Researcher: The target is the DUF3846 domain-containing protein from Planctomonas sp. JC2975: MLNGMLVNTEGAMRSVQVDDRNAVTLRWSRQAALGCDYLNVVRMSDGIDCWVDDEGLYRGEFNPVLTVMTDRTRYTSPLLGSGLFLGRIAATGAMASLTGEQIATIWQWWLAASREVTNAPVAV
The starting minibinder is: MKKEDEYELKNLSPEELKKYLEKLLERLNGKKISPKVKRQLGRIFNFVINHGNTSFLIRFIEFFDRLAKRR

Co-folded model of the target and the binder:
Amino acid sequence: MLNGMLVNTEGAMRSVQVDDRNAVTLRWSRQAALGCDYLNVVRMSDGIDCWVDDEGLYRGEFNPVLTVMTDRTRYTSPLLGSGLFLGRIAATGAMASLTGEQIATIWQWWLAASREVTNAPVAV
Amino acid sequence: MKKEDEYELKNLSPEELKKYLEKLLERLNGKKISPKVKRQLGRIFNFVINHGNTSFLIRFIEFFDRLAKRR
């Protein structure tokens, strides 16, 4: 099991576990956590990856908190659907459990993003 | 949208960038896209307009432009 963090489209963040027994189970567990058929990834700093629905525009809802959290490069597109944060091992590129330091970093990103979003609510 | 267009966008005022976004959204509304997608594009647009600095506006213009050129 890999320990990750999930941010839903309402901006709530929670701990999740991803089943990593083999490559097939690892794919299905991430797909189930995101509710998607195709995965994509946003590479973050500090050995952290944010997994997302590759079809988010067509199937998901705009996630303003997640979009601000991942706005770390000028090339990041708007994100729709949930985001699943996992660790990445630099030497191999393999997925890993988030460390305590990585979880703390994600919390800092989440707090800053949540404050920014609530200061100017999104109108529909 | 080419890199040359991106540099040209950097010369636009925030108001001109917003007008550019509005034109892109109108082109997307003229396409046969689902009401669900249109609603999400509207939410993204409103977020960008209310929160965006010039750099943020340019990035989201690139996003909308790619969508407008699809099909």

Modeller: Every structure and outcome here is a computed prediction, with nothing measured in a lab.

Researcher: The first round is I44→L, in binder helix 3, where isoleucine rests against target F62, P78 and L80. Does it make a worse binder?

Modeller: Yes, it is predicted to bind far worse, with no reliable pose. Leucine is equally hydrophobic, so isoleucine's branching probably matters. The starting design remains the current lead.

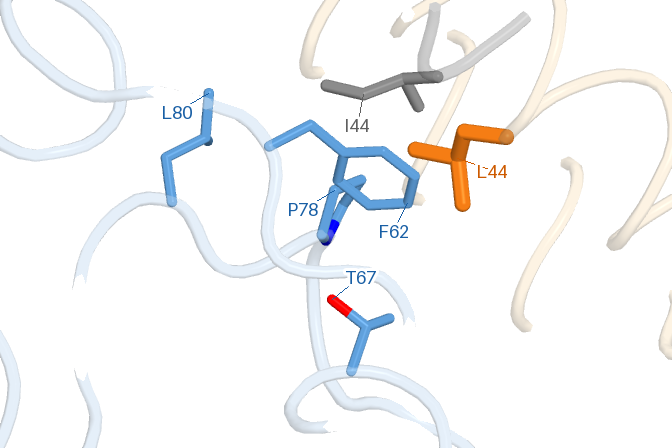
I44→L, with the old side chain gray, the new one orange, and target F62, P78 and L80 blue. Each close-up shows one of several predicted models, with close polar atoms joined by dashes; the discussion ignores those that don't recur across predictions.

Researcher: Next come K36→Y, F47→I and F63→H. K36 touches target R59; F47 meets target F62, P64, V68 and V117; and F63, in helix 4, meets target P78. Weaker or stronger?

Modeller: Much weaker, most likely, and no convincing complex forms. Losing F47's broad hydrophobic contact could be responsible, but no mutation is isolated.

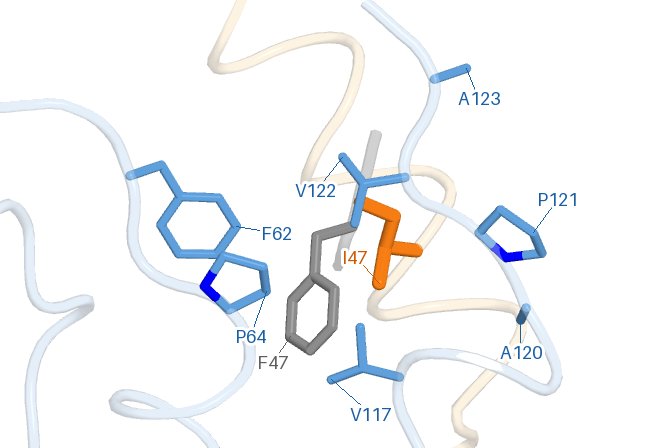
F47→I, overlaid on the earlier pose, near target F62, P64 and V117.

Researcher: Should I prioritize V37→S, F60→I and R66→V? V37 contacts target L57 and Y58, F60 touches target P78, and R66 hydrogen-bonds to target S77.

Modeller: No, predicted binding falls sharply and the placement becomes uncertain. Serine offers less hydrophobic surface, isoleucine lacks the ring, and valine's side chain cannot hydrogen-bond. Any of these might hurt.

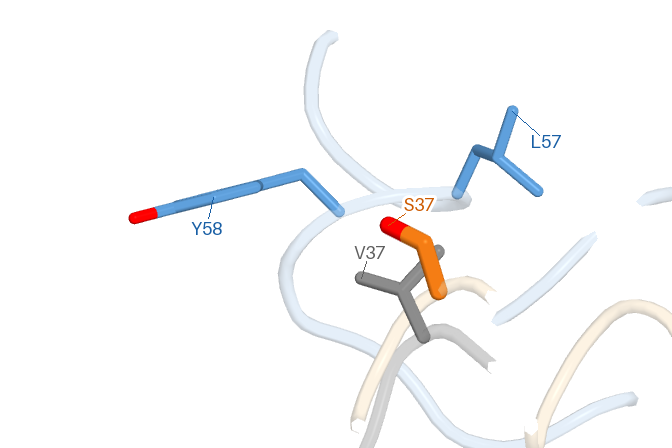
V37→S beside target L57 and Y58.

Researcher: Should I worry about F47→L, R59→K and L67→F? F47 covers the hydrophobic patch around target F62, and L67 touches target L57. Binder R59 salt-bridges target D71 and hydrogen-bonds to the target's T73 backbone.

Modeller: Yes, binding is predicted to worsen greatly, leaving no trustworthy pose. Charge and hydrophobic character survive, which suggests that shape matters too.

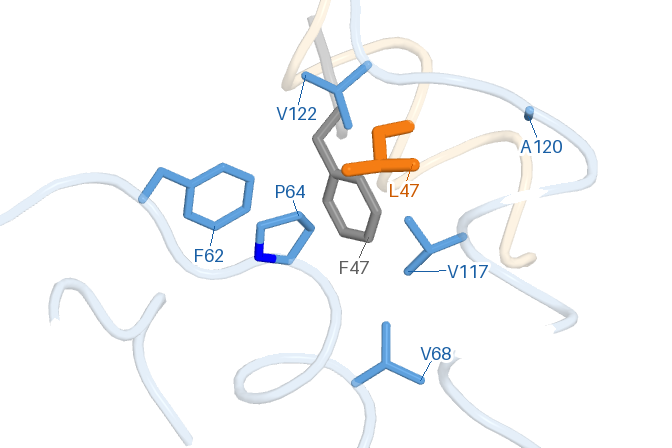
F47→L, overlaid on the earlier pose, near target F62, V68 and V117.

Researcher: F63→V and R66→E replace the residues meeting target P78 and S77. Is this binder worse than the current lead?

Modeller: Yes, far worse in the prediction, with no settled pose. It may miss the ring, arginine's hydrogen-bond donors, or the positive charge.

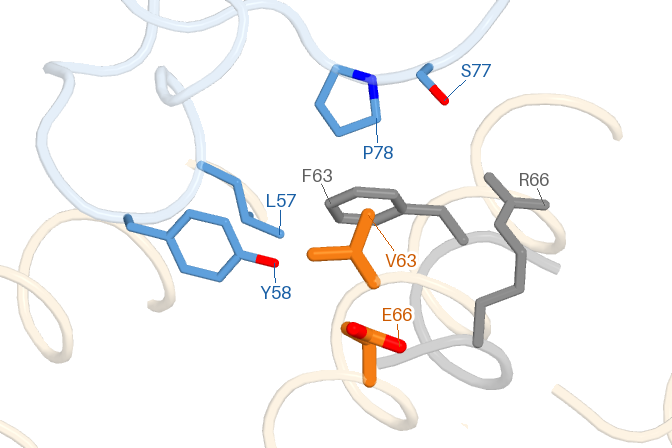
F63→V and R66→E near target S77 and P78.

Researcher: E6, in helix 1, has no steady target contact, and L41, in helix 3, only grazes target L57. Would E6→R with L41→N bind weaker or stronger?

Modeller: Far weaker, most likely, without a dependable pose. The contacts don't explain this, though a polar residue at 41 might disturb the binder's fold.

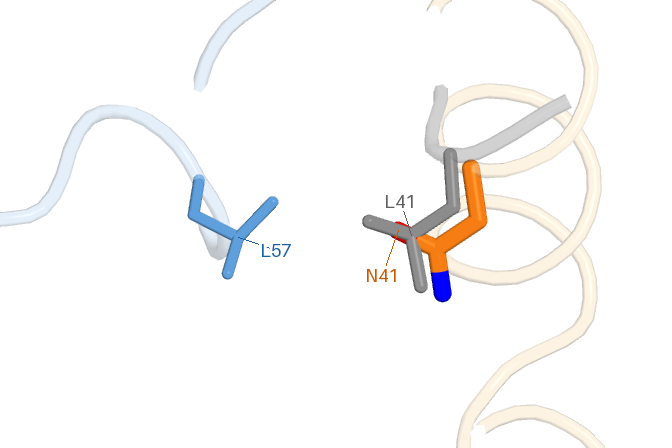
L41→N, overlaid on the earlier pose, near target L57.

Researcher: Does F63→Y, at the ring lying against target P78, deserve priority?

Modeller: Not particularly; predicted binding is about unchanged, so it isn't kept. Tyrosine touches target S77 and P78, and its hydroxyl seems tolerated without helping.

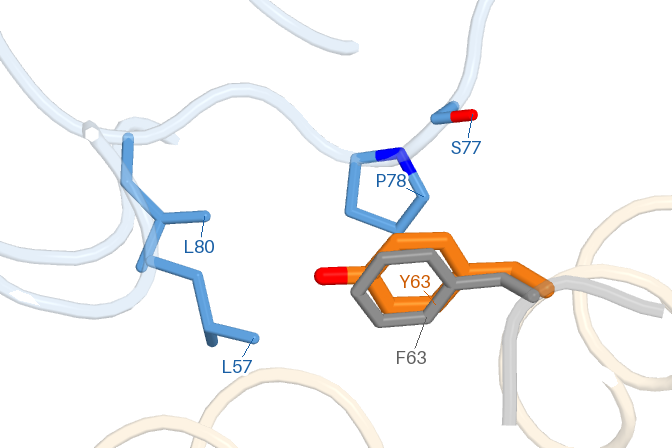
F63→Y beside target S77 and P78.

Researcher: I44→L, F47→V and L67→Y alter two residues on target F62 and one on target L57. Could they wreck binding?

Modeller: Yes, expected binding drops steeply, and the binder cannot be placed reliably. I44→L does that alone, so this says little about the others.

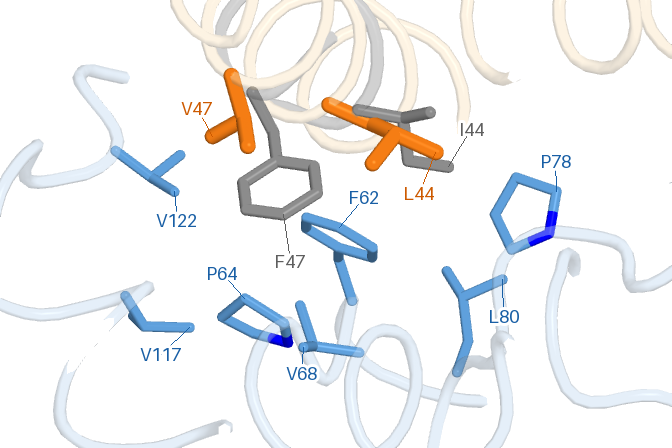
F47→V and I44→L, overlaid on the earlier pose, near target F62 and P78.

Researcher: Is the binder worse after I44→F, R59→W and F60→I? I44 and F60 both contact target P78, while R59 pairs with target D71.

Modeller: Yes, predicted binding is much worse, with no credible pose. Tryptophan cannot form the salt bridge, and position 44 may again need isoleucine's shape.

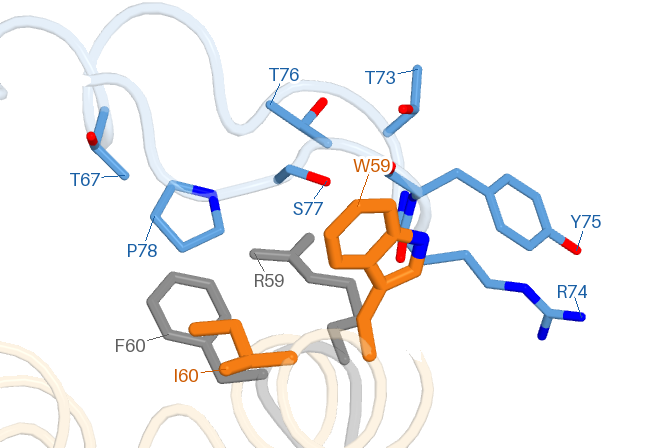
R59→W and F60→I, overlaid on the earlier pose, near target T73 and P78.

Researcher: Now R43→Q, N46→D and H51→F, all in helix 3. R43 leans on target F62, and N46 has no steady partner. H51 touches target E116 and A120, hydrogen-bonding to the latter's backbone. Weaker or stronger?

Modeller: Weaker, most likely, so the starting design is still the current lead. Q43 only brushes target F62, and F51 scarcely reaches target E116 and V117. Binder Q40 gains a hydrogen bond to the target's G60 backbone and F63 reaches target L57, apparently without compensating.

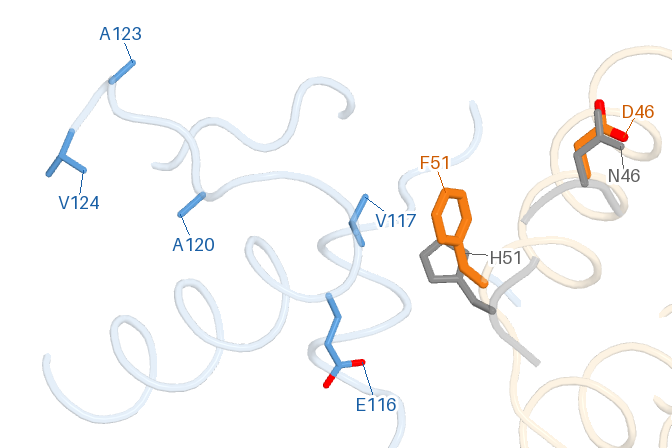
H51→F and N46→D, with target E116, V117 and A120.

Researcher: Should I prioritize K36→H, where the helix 3 lysine rests against target R59?

Modeller: Yes, predicted binding rises, and this becomes the current lead. Histidine sits against target Y58 and hydrogen-bonds to the target's G60 backbone. A compact polar ring seems to suit this spot, although binder R70 loses its hydrogen bond to target Y58.

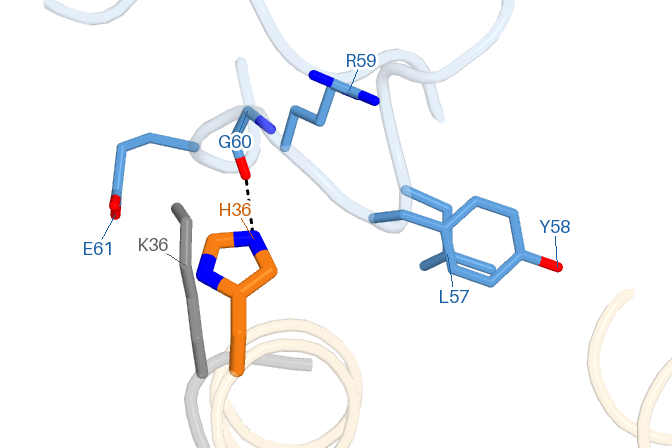
K36→H beside target Y58, R59 and G60.

Researcher: In that lead, Q40 touches target E61 and L80 and hydrogen-bonds to E61 and the target's F62 backbone. Should Q40→R worry me?

Modeller: Yes, modelled binding is far worse, with no reliable pose, so glutamine stays. Arginine complements E61's charge, but is probably too long to reproduce those hydrogen bonds, and its side chain cannot accept one.

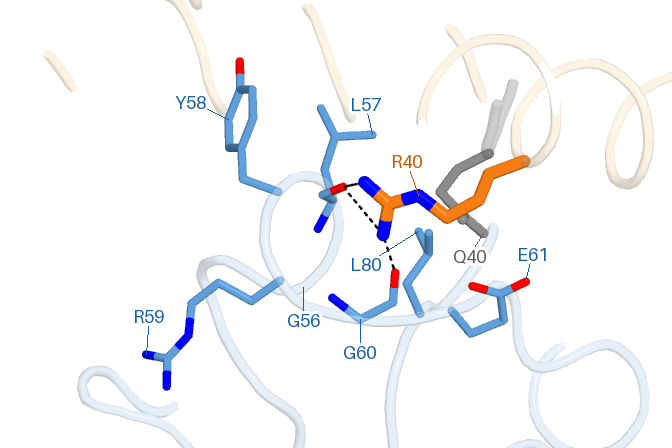
Q40→R near target E61 and L80.

Researcher: Is the binder worse with N11→K, H51→F and N53→K? N11, in helix 1, lacks steady target contact. H51 touches target E116, which binder loop residue N53 only skims.

Modeller: No, it is predicted to bind better, and all three join the current lead. K11 still has no steady partner, F51 contacts target V68 and E116, and K53 salt-bridges E116. The added hydrophobic contact and charge pairing plausibly help, but H51→F also appears in a losing round, so its own value is unclear.

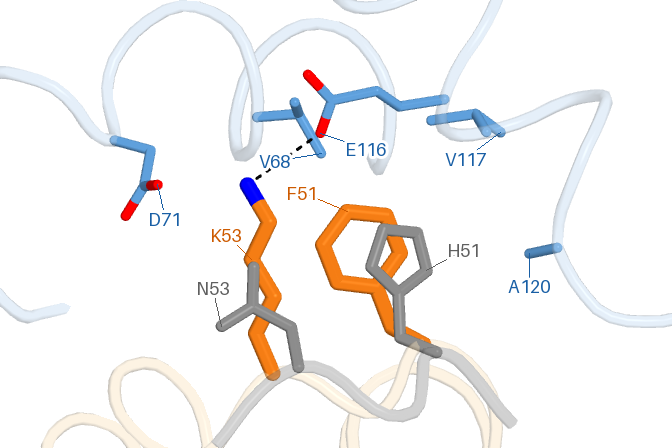
H51→F and N53→K near target V68, D71 and E116.

Researcher: R43 now salt-bridges target E61 and touches target F62, while F60 meets target P78. Would R43→K with F60→A bind weaker or stronger?

Modeller: Stronger, most likely, and both carry forward. K43 keeps arginine's contacts, while A60 has no steady target contact. Binder F47 regains target V117, and binder R59 hydrogen-bonds to the target's T76 backbone. Less bulk may let the helices settle better, though neither mutation is tested alone.

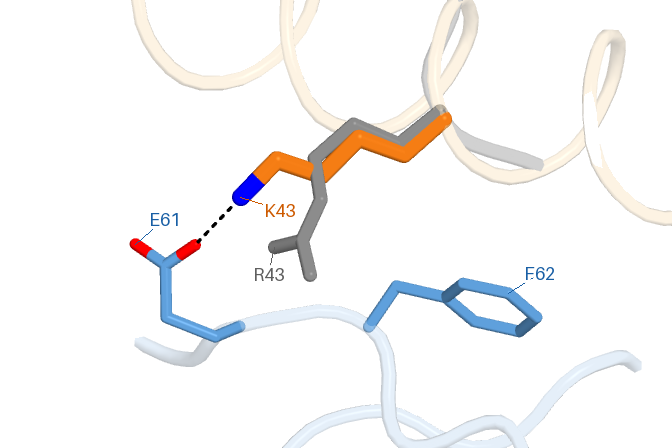
R43→K beside target E61 and F62.

Researcher: Are V37→N and I44→G worth prioritizing? V37 sits on target L57 and Y58, and I44 on target F62 and P78.

Modeller: No, computed binding falls steeply and no convincing pose remains, so the current lead stands. The likely cost is lost hydrophobic contact, and glycine may also loosen helix 3.

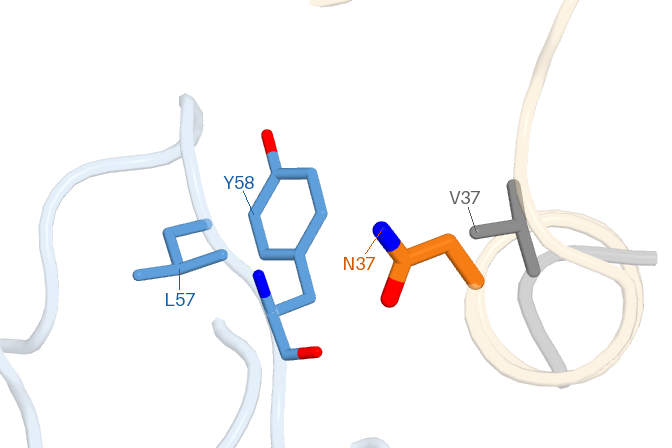
V37→N beside target L57 and Y58.

Researcher: Should I be concerned about I49→V with F63→L? I49 has no steady target contact, and F63 lies against target L57, S77 and P78.

Modeller: No, predicted binding is about the same, and neither is kept. L63 only grazes target L57 and P78, and binder R59 and R66 lose their bonds to target D71 and S77. The contacts don't explain why this costs so little.

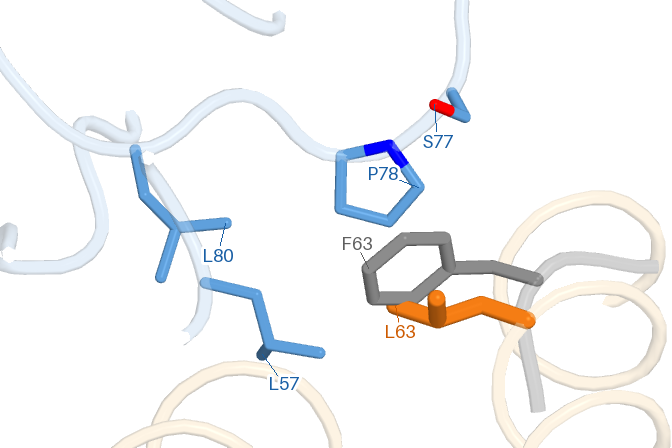
F63→L near target L57, S77 and P78.

Researcher: Which design is best overall?

Modeller: The current lead, carrying N11→K, K36→H, R43→K, H51→F, N53→K and F60→A, is predicted to bind far better than the start, with a confidently modelled interface: MKKEDEYELKKLSPEELKKYLEKLLERLNGKKISPHVKRQLGKIFNFVINFGKTSFLIRAIEFFDRLAKRR

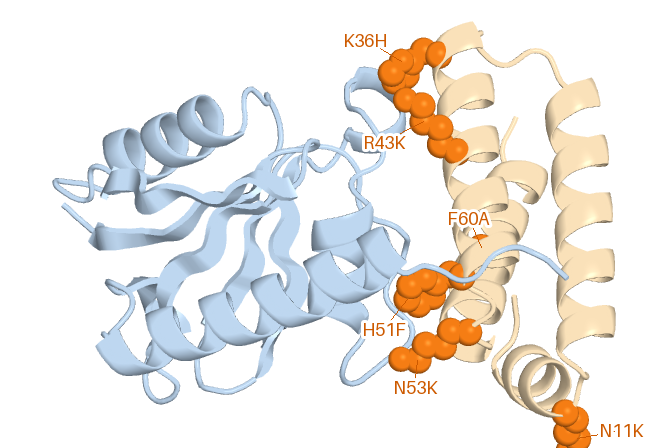
The final complex, with the target pale blue, the binder pale orange and the mutated side chains as orange spheres.

Researcher: What does this target want from a binder?

Modeller: The predictions favor a closely fitted hydrophobic face on helix 3: V37 on target L57 and Y58, I44 on target F62 and P78, and aromatic F47 across target F62, P64, V68 and V117, with F51 alongside. Helix 4 adds F56 on target V68, and F63 and L67 on target L57.

Around that face, they favor H36 and Q40 for hydrogen bonds to the target's backbone, and positive side chains facing its acids. In the final model, binder K43 pairs with target E61, and binder K53 and R59 both pair with target D71.

Binder position 63 appears to tolerate tyrosine or leucine, and position 60 can be small. The predictions argue most directly against leucine at 44 and arginine at 40. Less certainly, since those mutations come in groups, they disfavor polar residues at 37 and smaller aliphatic ones at 47.